Tuning a minibinder against a RelE/ParE family toxin

Our target is a type II toxin-antitoxin system RelE/ParE family toxin from Chloroflexineae.

Target sequence: MARRGKKQRKHFACGHIGYGQYCHTCAQAHKEAEAKRQWDALFLHDPIDLRCLPHSSFVKKARHILEAIEKGADYRTFDGKFLKETGRKFLSIPLGRDWRILFRLSDASHGNVSTLIPVRCCSHETYNNFISKLR

Starting binder: QSILAKIFRAINKKIYKSNLSEDEQTELYVKLYKVIGKKNEEELEKLLEKLEKSNPEEIKELLEKLAQ

Modelled complex:
Amino acid sequence: MARRGKKQRKHFACGHIGYGQYCHTCAQAHKEAEAKRQWDALFLHDPIDLRCLPHSSFVKKARHILEAIEKGADYRTFDGKFLKETGRKFLSIPLGRDWRILFRLSDASHGNVSTLIPVRCCSHETYNNFISKLR
Amino acid sequence: QSILAKIFRAINKKIYKSNLSEDEQTELYVKLYKVIGKKNEEELEKLLEKLEKSNPEEIKELLEKLAQ
């Protein structure tokens, strides 16, 4: 391991204290900020925020469902169920056991058919909390 | 597109750009649900106009006021 300055501390211009030729605290913060920007960019064009999902396979499945529903696919193909507690105004589509995609039913207007508007992708726990507060 | 579709899309876009916690997002959607249930179509169009001009903090305050 290369040791710099025999462990003499430096006061960097940013205000941090450390060792070496540059502030490692600032370098780490910059690296983390760049990684976050790159991560966020992968989700920029989704109709709802999918960053809660734990794996790329769930993200891909969610995107498939969202696209299919937008194009008028039957929600029952995806095991979707209207929620009686909301007067059947909300529909839930499962992503495995622990995740849900929530949709709002929009009434037809000007002769248009009813549509399902994506609202939120969340954990089953968050979903239950949301539904309990709509009663 | 219906007025409800436009409202939810506007809110989703604002929340996506925000740093709201999961609990803060939940409360915001709960308040939105309560507010839209009280409004006729004309009032919803006015709501959409306000939402489109507002940042996430302003939206939170607006919905809190309207939900009472």
């Amino acid at each position: 391991m290369a040791r710099r300055g025999k462990k003499q501390r430096k006061h960097f211009a940013c205000g941090h204290i450390g060792y070496g030729q540059y502030c490692h605290t600032c370098a780490q913060a910059h690296k983390e900020a760049e990684a976050k920007r790159q991560w966020d960019a992968l989700f920029l064009h989704d109709p709802i925020d999918l960053r809660c999902l734990p794996h790329s396979s769930f993200v891909k499945k969610a995107r498939h469902i969202l696209e299919a529903i937008e194009k008028g696919a039957d929600y029952r193909t995806f095991d979707g169920k209207f929620l009686k507690e909301t007067g059947r105004k909300f529909l839930s589509i499962p992503l495995g056991r622990d995740w849900r995609i929530l949709f709002r039913l929009s009434d037809a207007s000007h002769g248009n058919v009813s549509t399902l508007i994506p609202v939120r992708c969340c954990s089953h726990e968050t979903y239950n909390n949301f539904i309990s507060k709509l009663r | 597109q219906s007025i409800l579709a436009k409202i939810f899309r506007a809110i989703n876009k604002k929340i996506y750009k925000s740093n709201l916690s999961e609990d803060e997002q939940t409360e915001l959607y709960v308040k939105l649900y309560k507010v839209i249930g009280k409004k006729n179509e004309e009032e919803l169009e006015k709501l959409l106009e306000k939402l489109e001009k507002s940042n996430p903090e302003e939206i939170k305050e607006l919905l809190e006021k309207l939900a009472q």

Every structure and outcome here is a computer prediction, and none has been confirmed by experiment.

We begin with E22Q+V30F, in the binder's second helix. E22 hydrogen bonds to the target's R120 and T126, while V30 rests against its F130, K133 and L134. Predicted binding is weaker. The binder cannot be placed with confidence, so we have no contacts to read, though phenylalanine may be too bulky for the valine's space.

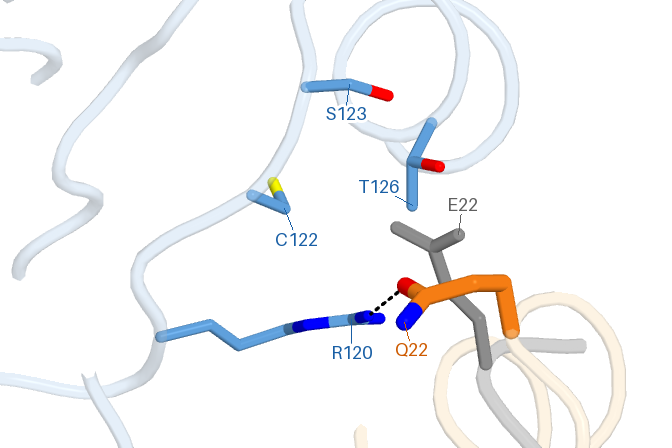
E22Q beside target R120, C122, S123 and T126, with the old side chain in gray, the new one in orange and target residues in blue. The close-ups each come from a single predicted structure, whose polar contacts are dashed; the text follows the consensus of the predictions, so the two can differ.

Step two tries E27Y+Y29V on the starting design. E27 forms a salt bridge with the target's K133, and Y29 lies against its V119, R120 and F130. The pair underperforms badly in silico. Again the pose is uncertain, but giving up both a charge pair and a broad ring is a plausible cause.

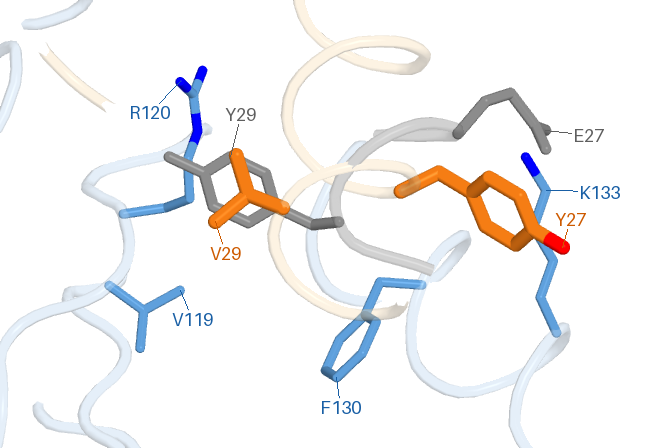
E27Y and Y29V with target V119, R120, F130 and K133.

Next comes Y16F+L32F. Y16, in the first helix, hydrogen bonds to the backbone of the target's D40 and touches L44, D49 and R51; L32 has no steady partner. Predicted binding is much stronger, and this becomes the running best. F16 loses the bond to D40, keeps a backbone bond to R51 and adds contact with F43. A plain ring may suit this partly greasy patch, although F32, despite making no steady target contact, could also contribute.

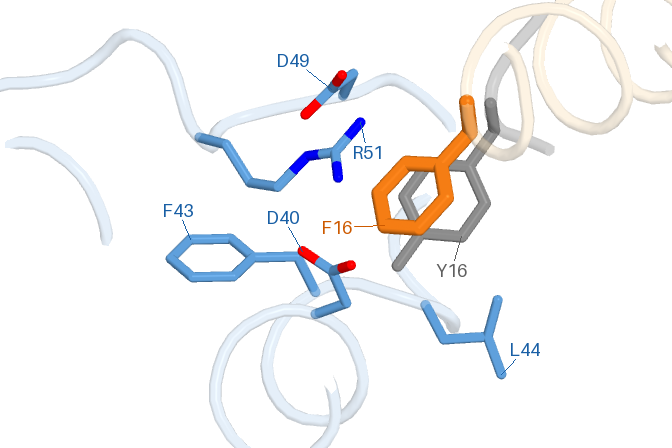
Y16F among target D40, F43, L44, D49 and R51.

Step four is R9K+E22Q. R9 has no lasting contact, and E22 bonds to the target's R120 and T126. The pair is predicted to be neutral and is not kept. K9 stays disengaged, while Q22 trades T126 for another hydrogen bond to R120. The charge at 22 seems dispensable, which casts suspicion on V30F in step one.

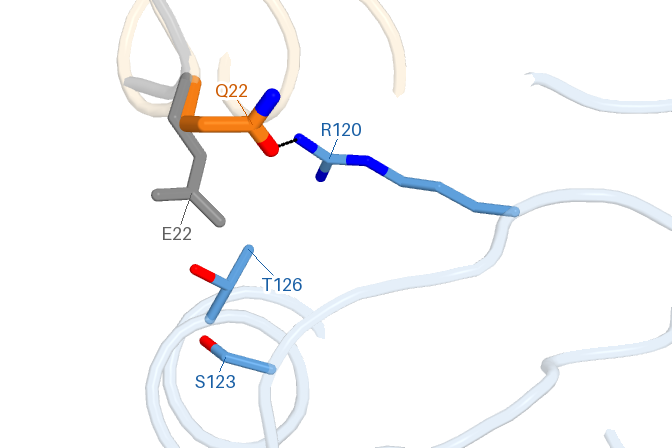
E22Q near target R120, S123 and T126.

Now consider Y33F+G37E, both in the second helix. Y33 leans on the target's F90 and L134, while G37 holds nothing. The result is superior by the score and becomes the running best. F33 adds the target's V119 and F130, and E37 forms a salt bridge with K89. Better nonpolar packing and the new charge pair are both reasonable explanations, and we cannot separate them.

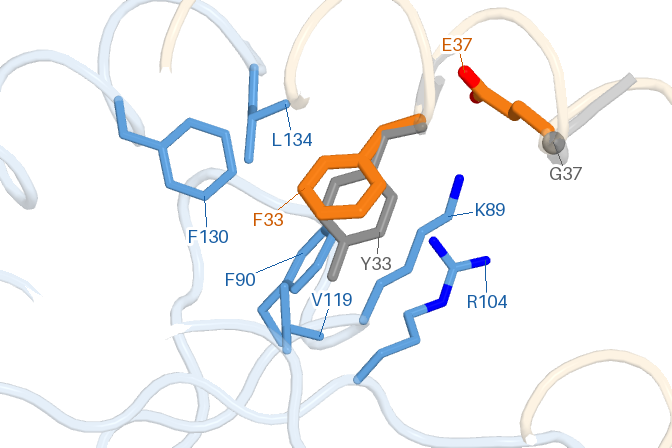
Y33F and G37E with target K89, F90, R104, V119, F130 and L134.

Step six brings F16L+E27H. F16 covers the target's D40, F43, L44, D49 and R51, and E27 pairs with K133. This is computed to be strongly unfavorable. L16 covers less of its patch, H27 only grazes K133, and hydrogen bonds shift elsewhere. Either the smaller footprint or the missing salt bridge could be responsible.

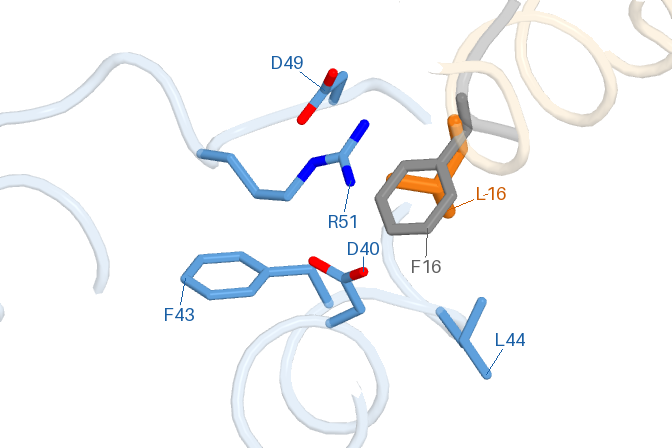
F16L against target D40, F43, L44, D49 and R51.

We turn to S2N+E22S. S2, near the binder's tip, just brushes the target's S106 and I117; E22 bonds to R120 and T126. Predicted binding is essentially unchanged, so the running best stands. N2 gains a hydrogen bond to S106, and S22 preserves both of the glutamate's bonds. A small polar residue apparently suffices at 22.

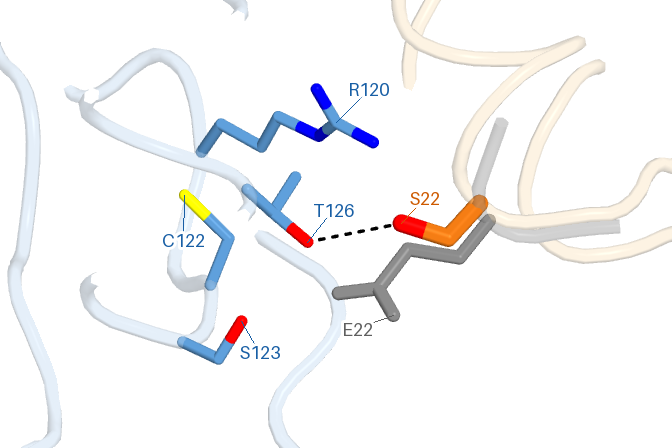
E22S beside target R120, C122, S123 and T126.

Step eight is T26W+K34D, in the second helix. T26 hydrogen bonds to the target's R120 and touches F130, while K34 hardly reaches K133. The design is far inferior by the score. D34 finds no steady partner. W26 spreads over R120, C122, T126 and F130, but its hydrogen bond is gone, as are the binder's E22 bond to R120, E27 salt bridge and Y29 contact with F130. The large ring probably pushes its neighbors out of position.

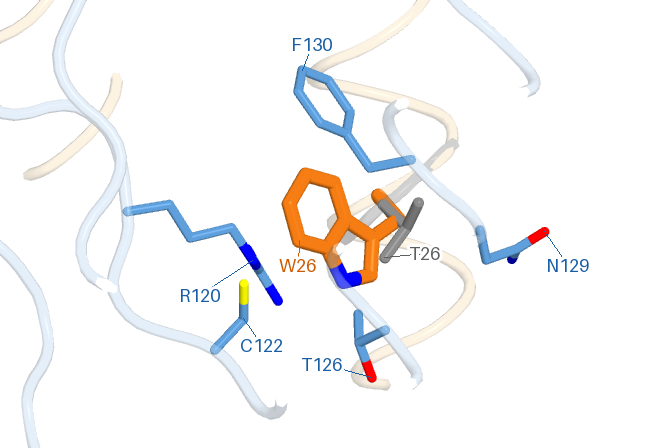
T26W with target R120, C122, T126, N129 and F130.

With F16M+Y29M, two rings become flexible chains. F16 sits on the patch around the target's F43 and L44, and Y29 on its R120 and F130. The mutations are predicted to be deleterious. M16 packs only against F43 and D49, and M29 only against F130, so thinner packing at one or both sites is the likely cost.

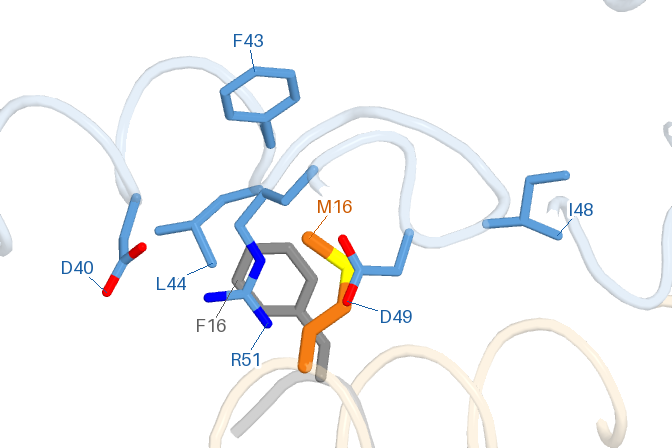
F16M among target D40, F43, L44, I48, D49 and R51.

Step ten, F16T+Y29F, changes the same two residues, with the same starting contacts. It performs about as well as the running best in silico and is not adopted. T16 retains the target's F43 and L44, and F29 touches V119, R120 and F130. The binder's I15 and S18 gain backbone bonds to R51, while E37 loses its salt bridge. Position 16 can evidently shrink, perhaps because its neighbors or F29 compensate.

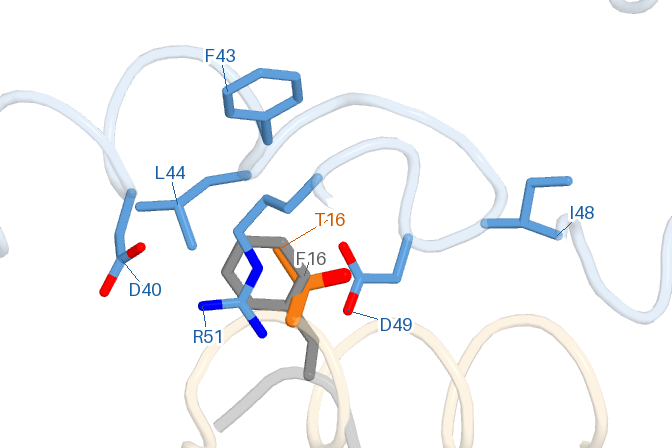
F16T among target D40, F43, L44, I48, D49 and R51.

Next is E27D+Y29V, altering the salt bridge to the target's K133 and the ring on its R120 and F130. Predicted binding is weaker. D27 still pairs with K133, but V29 reaches only F130, and the binder's N12 loses its bond to the backbone of V119. Since the charge pair survives, the missing ring is the likelier cause.

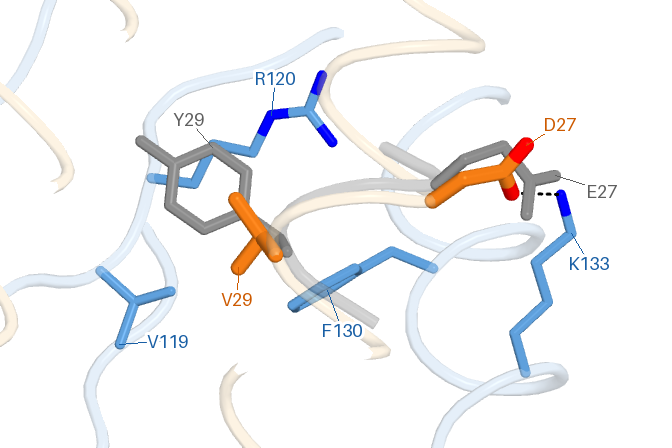
E27D and Y29V with target V119, R120, F130 and K133.

Step twelve is F16Y+Y29E. F16 lies on the target's F43 and L44 patch, and Y29 against R120 and F130. The pair is computed to be very unfavorable. Y16 regains its bond to D40, and E29 forms a salt bridge with R120, yet the binder's N12 again lets go of V119. These new polar contacts may not repay the cost of shedding water and losing a ring.

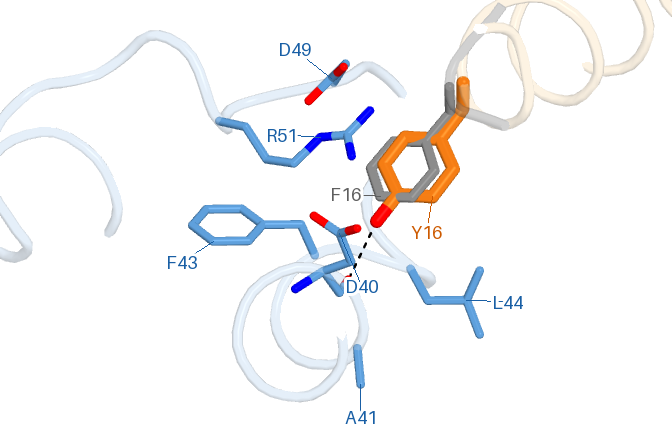
F16Y with target D40, A41, F43, L44, D49 and R51.

In F16L+E27I, we replace the ring that touches the target's F43, L44 and R51, along with the acid paired with K133. Predicted binding is much weaker. L16 holds only L44 and D49, without the backbone bond to R51, and I27 makes no steady contact. As in step six, reduced packing and a broken salt bridge arrive together, and either could matter.

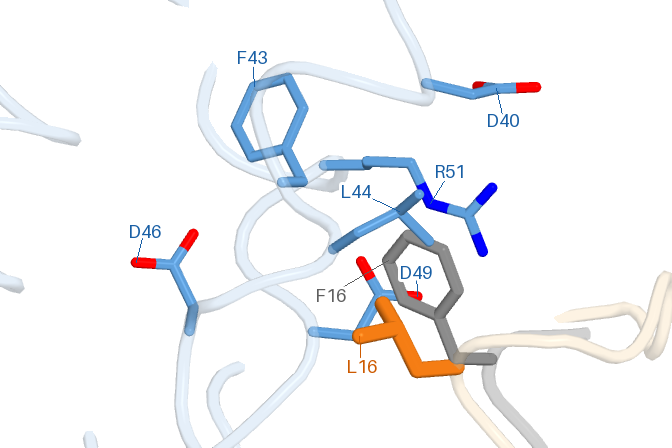
F16L near target D40, F43, L44, D46, D49 and R51.

Step fourteen is F8I+L20F. F8, in the first helix, rests on the target's strand residues R104, I117 and V119; L20, in the connecting loop, has no steady partner. This design outperforms the running best in silico and replaces it. I8 keeps all three contacts, and F20 makes no lasting ones. The binder's L4 and F33 now reach R104, and K34 bonds to the backbone of K133, although F16 loses D40 and F33 loses L134. Isoleucine may let the helices settle closer, but F20 could act indirectly.

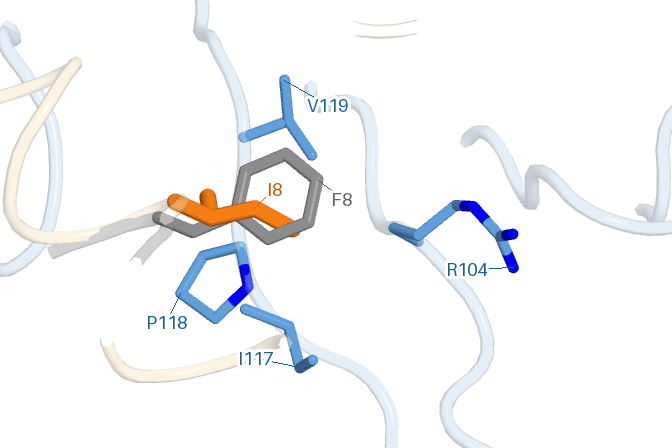
F8I against target R104, I117, P118 and V119.

Then we have F16L+Y29F. F16 now touches the target's F43, L44, D49 and R51, and Y29 its V119, R120 and F130. The outcome is predicted to be neutral, leaving the running best in place. F29 keeps the same partners, L16 swaps R51 for I48, and the binder's I15 picks up a backbone bond to R51. Leucine is tolerated here, which points toward the loss of E27 in steps six and thirteen, though the surrounding sequence differs.

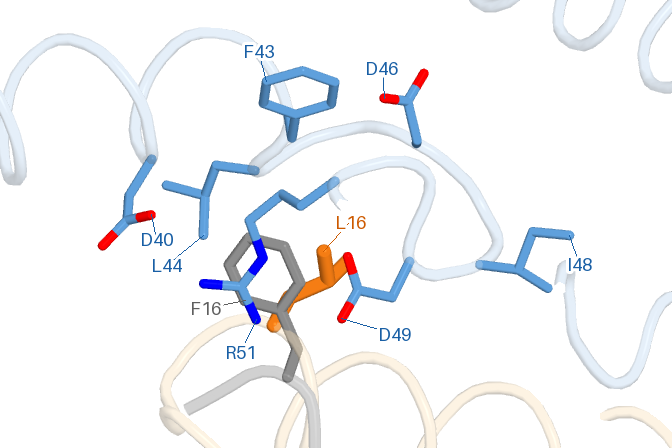
F16L with target D40, F43, L44, D46, I48, D49 and R51.

Step sixteen is I8F+E22F. I8 contacts the target's R104, I117 and V119, and E22 bonds to R120 and T126. The result is inferior by the score. F8 has the same partners, while F22 packs against R120, C122 and T126 but cannot hydrogen bond through its side chain. The binder's N12 and Y29 lose hold of V119, and L4 of R104. Extra bulk at either site may unseat the helices.

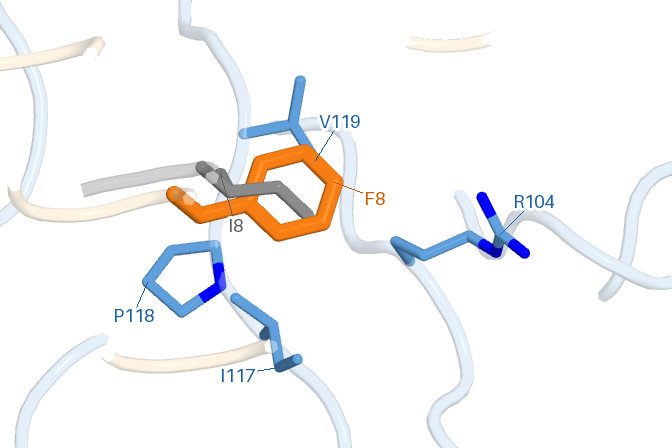
I8F against target R104, I117, P118 and V119.

The best design overall is therefore the one from step fourteen, carrying F8I+Y16F+L20F+L32F+Y33F+G37E. Its predicted binding is much stronger than that of the starting design, and its interface is modelled with confidence.

Final binder: QSILAKIIRAINKKIFKSNFSEDEQTELYVKFFKVIEKKNEEELEKLLEKLEKSNPEEIKELLEKLAQ

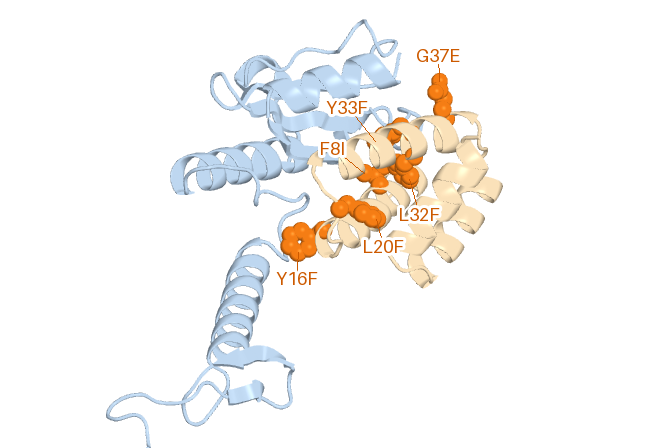
The whole final complex, with the target in pale blue, the binder in pale orange and side chains that differ from the start as orange spheres.

So what does this target want? Because mutations came in pairs, individual preferences remain inferences. The predictions favor a nonpolar core: isoleucine at binder position 8 against the target's I117 and V119, tyrosine or phenylalanine at 29 across R120 and F130, and phenylalanine at 33 beside F90. They favor phenylalanine at 16, on the target's F43 and L44, although leucine and threonine hold level when paired with F29.

Around that core, they favor acids at binder positions 27 and 37, facing the target's K133 and K89, with firmer support for 27. Position 22 accepts glutamate, glutamine or serine, and the compact T26 and V30 are worth keeping. The predictions argue against large rings at 22, 26 and 30, against losing the acid at 27, and against replacing the ring at 29, even in exchange for a salt bridge.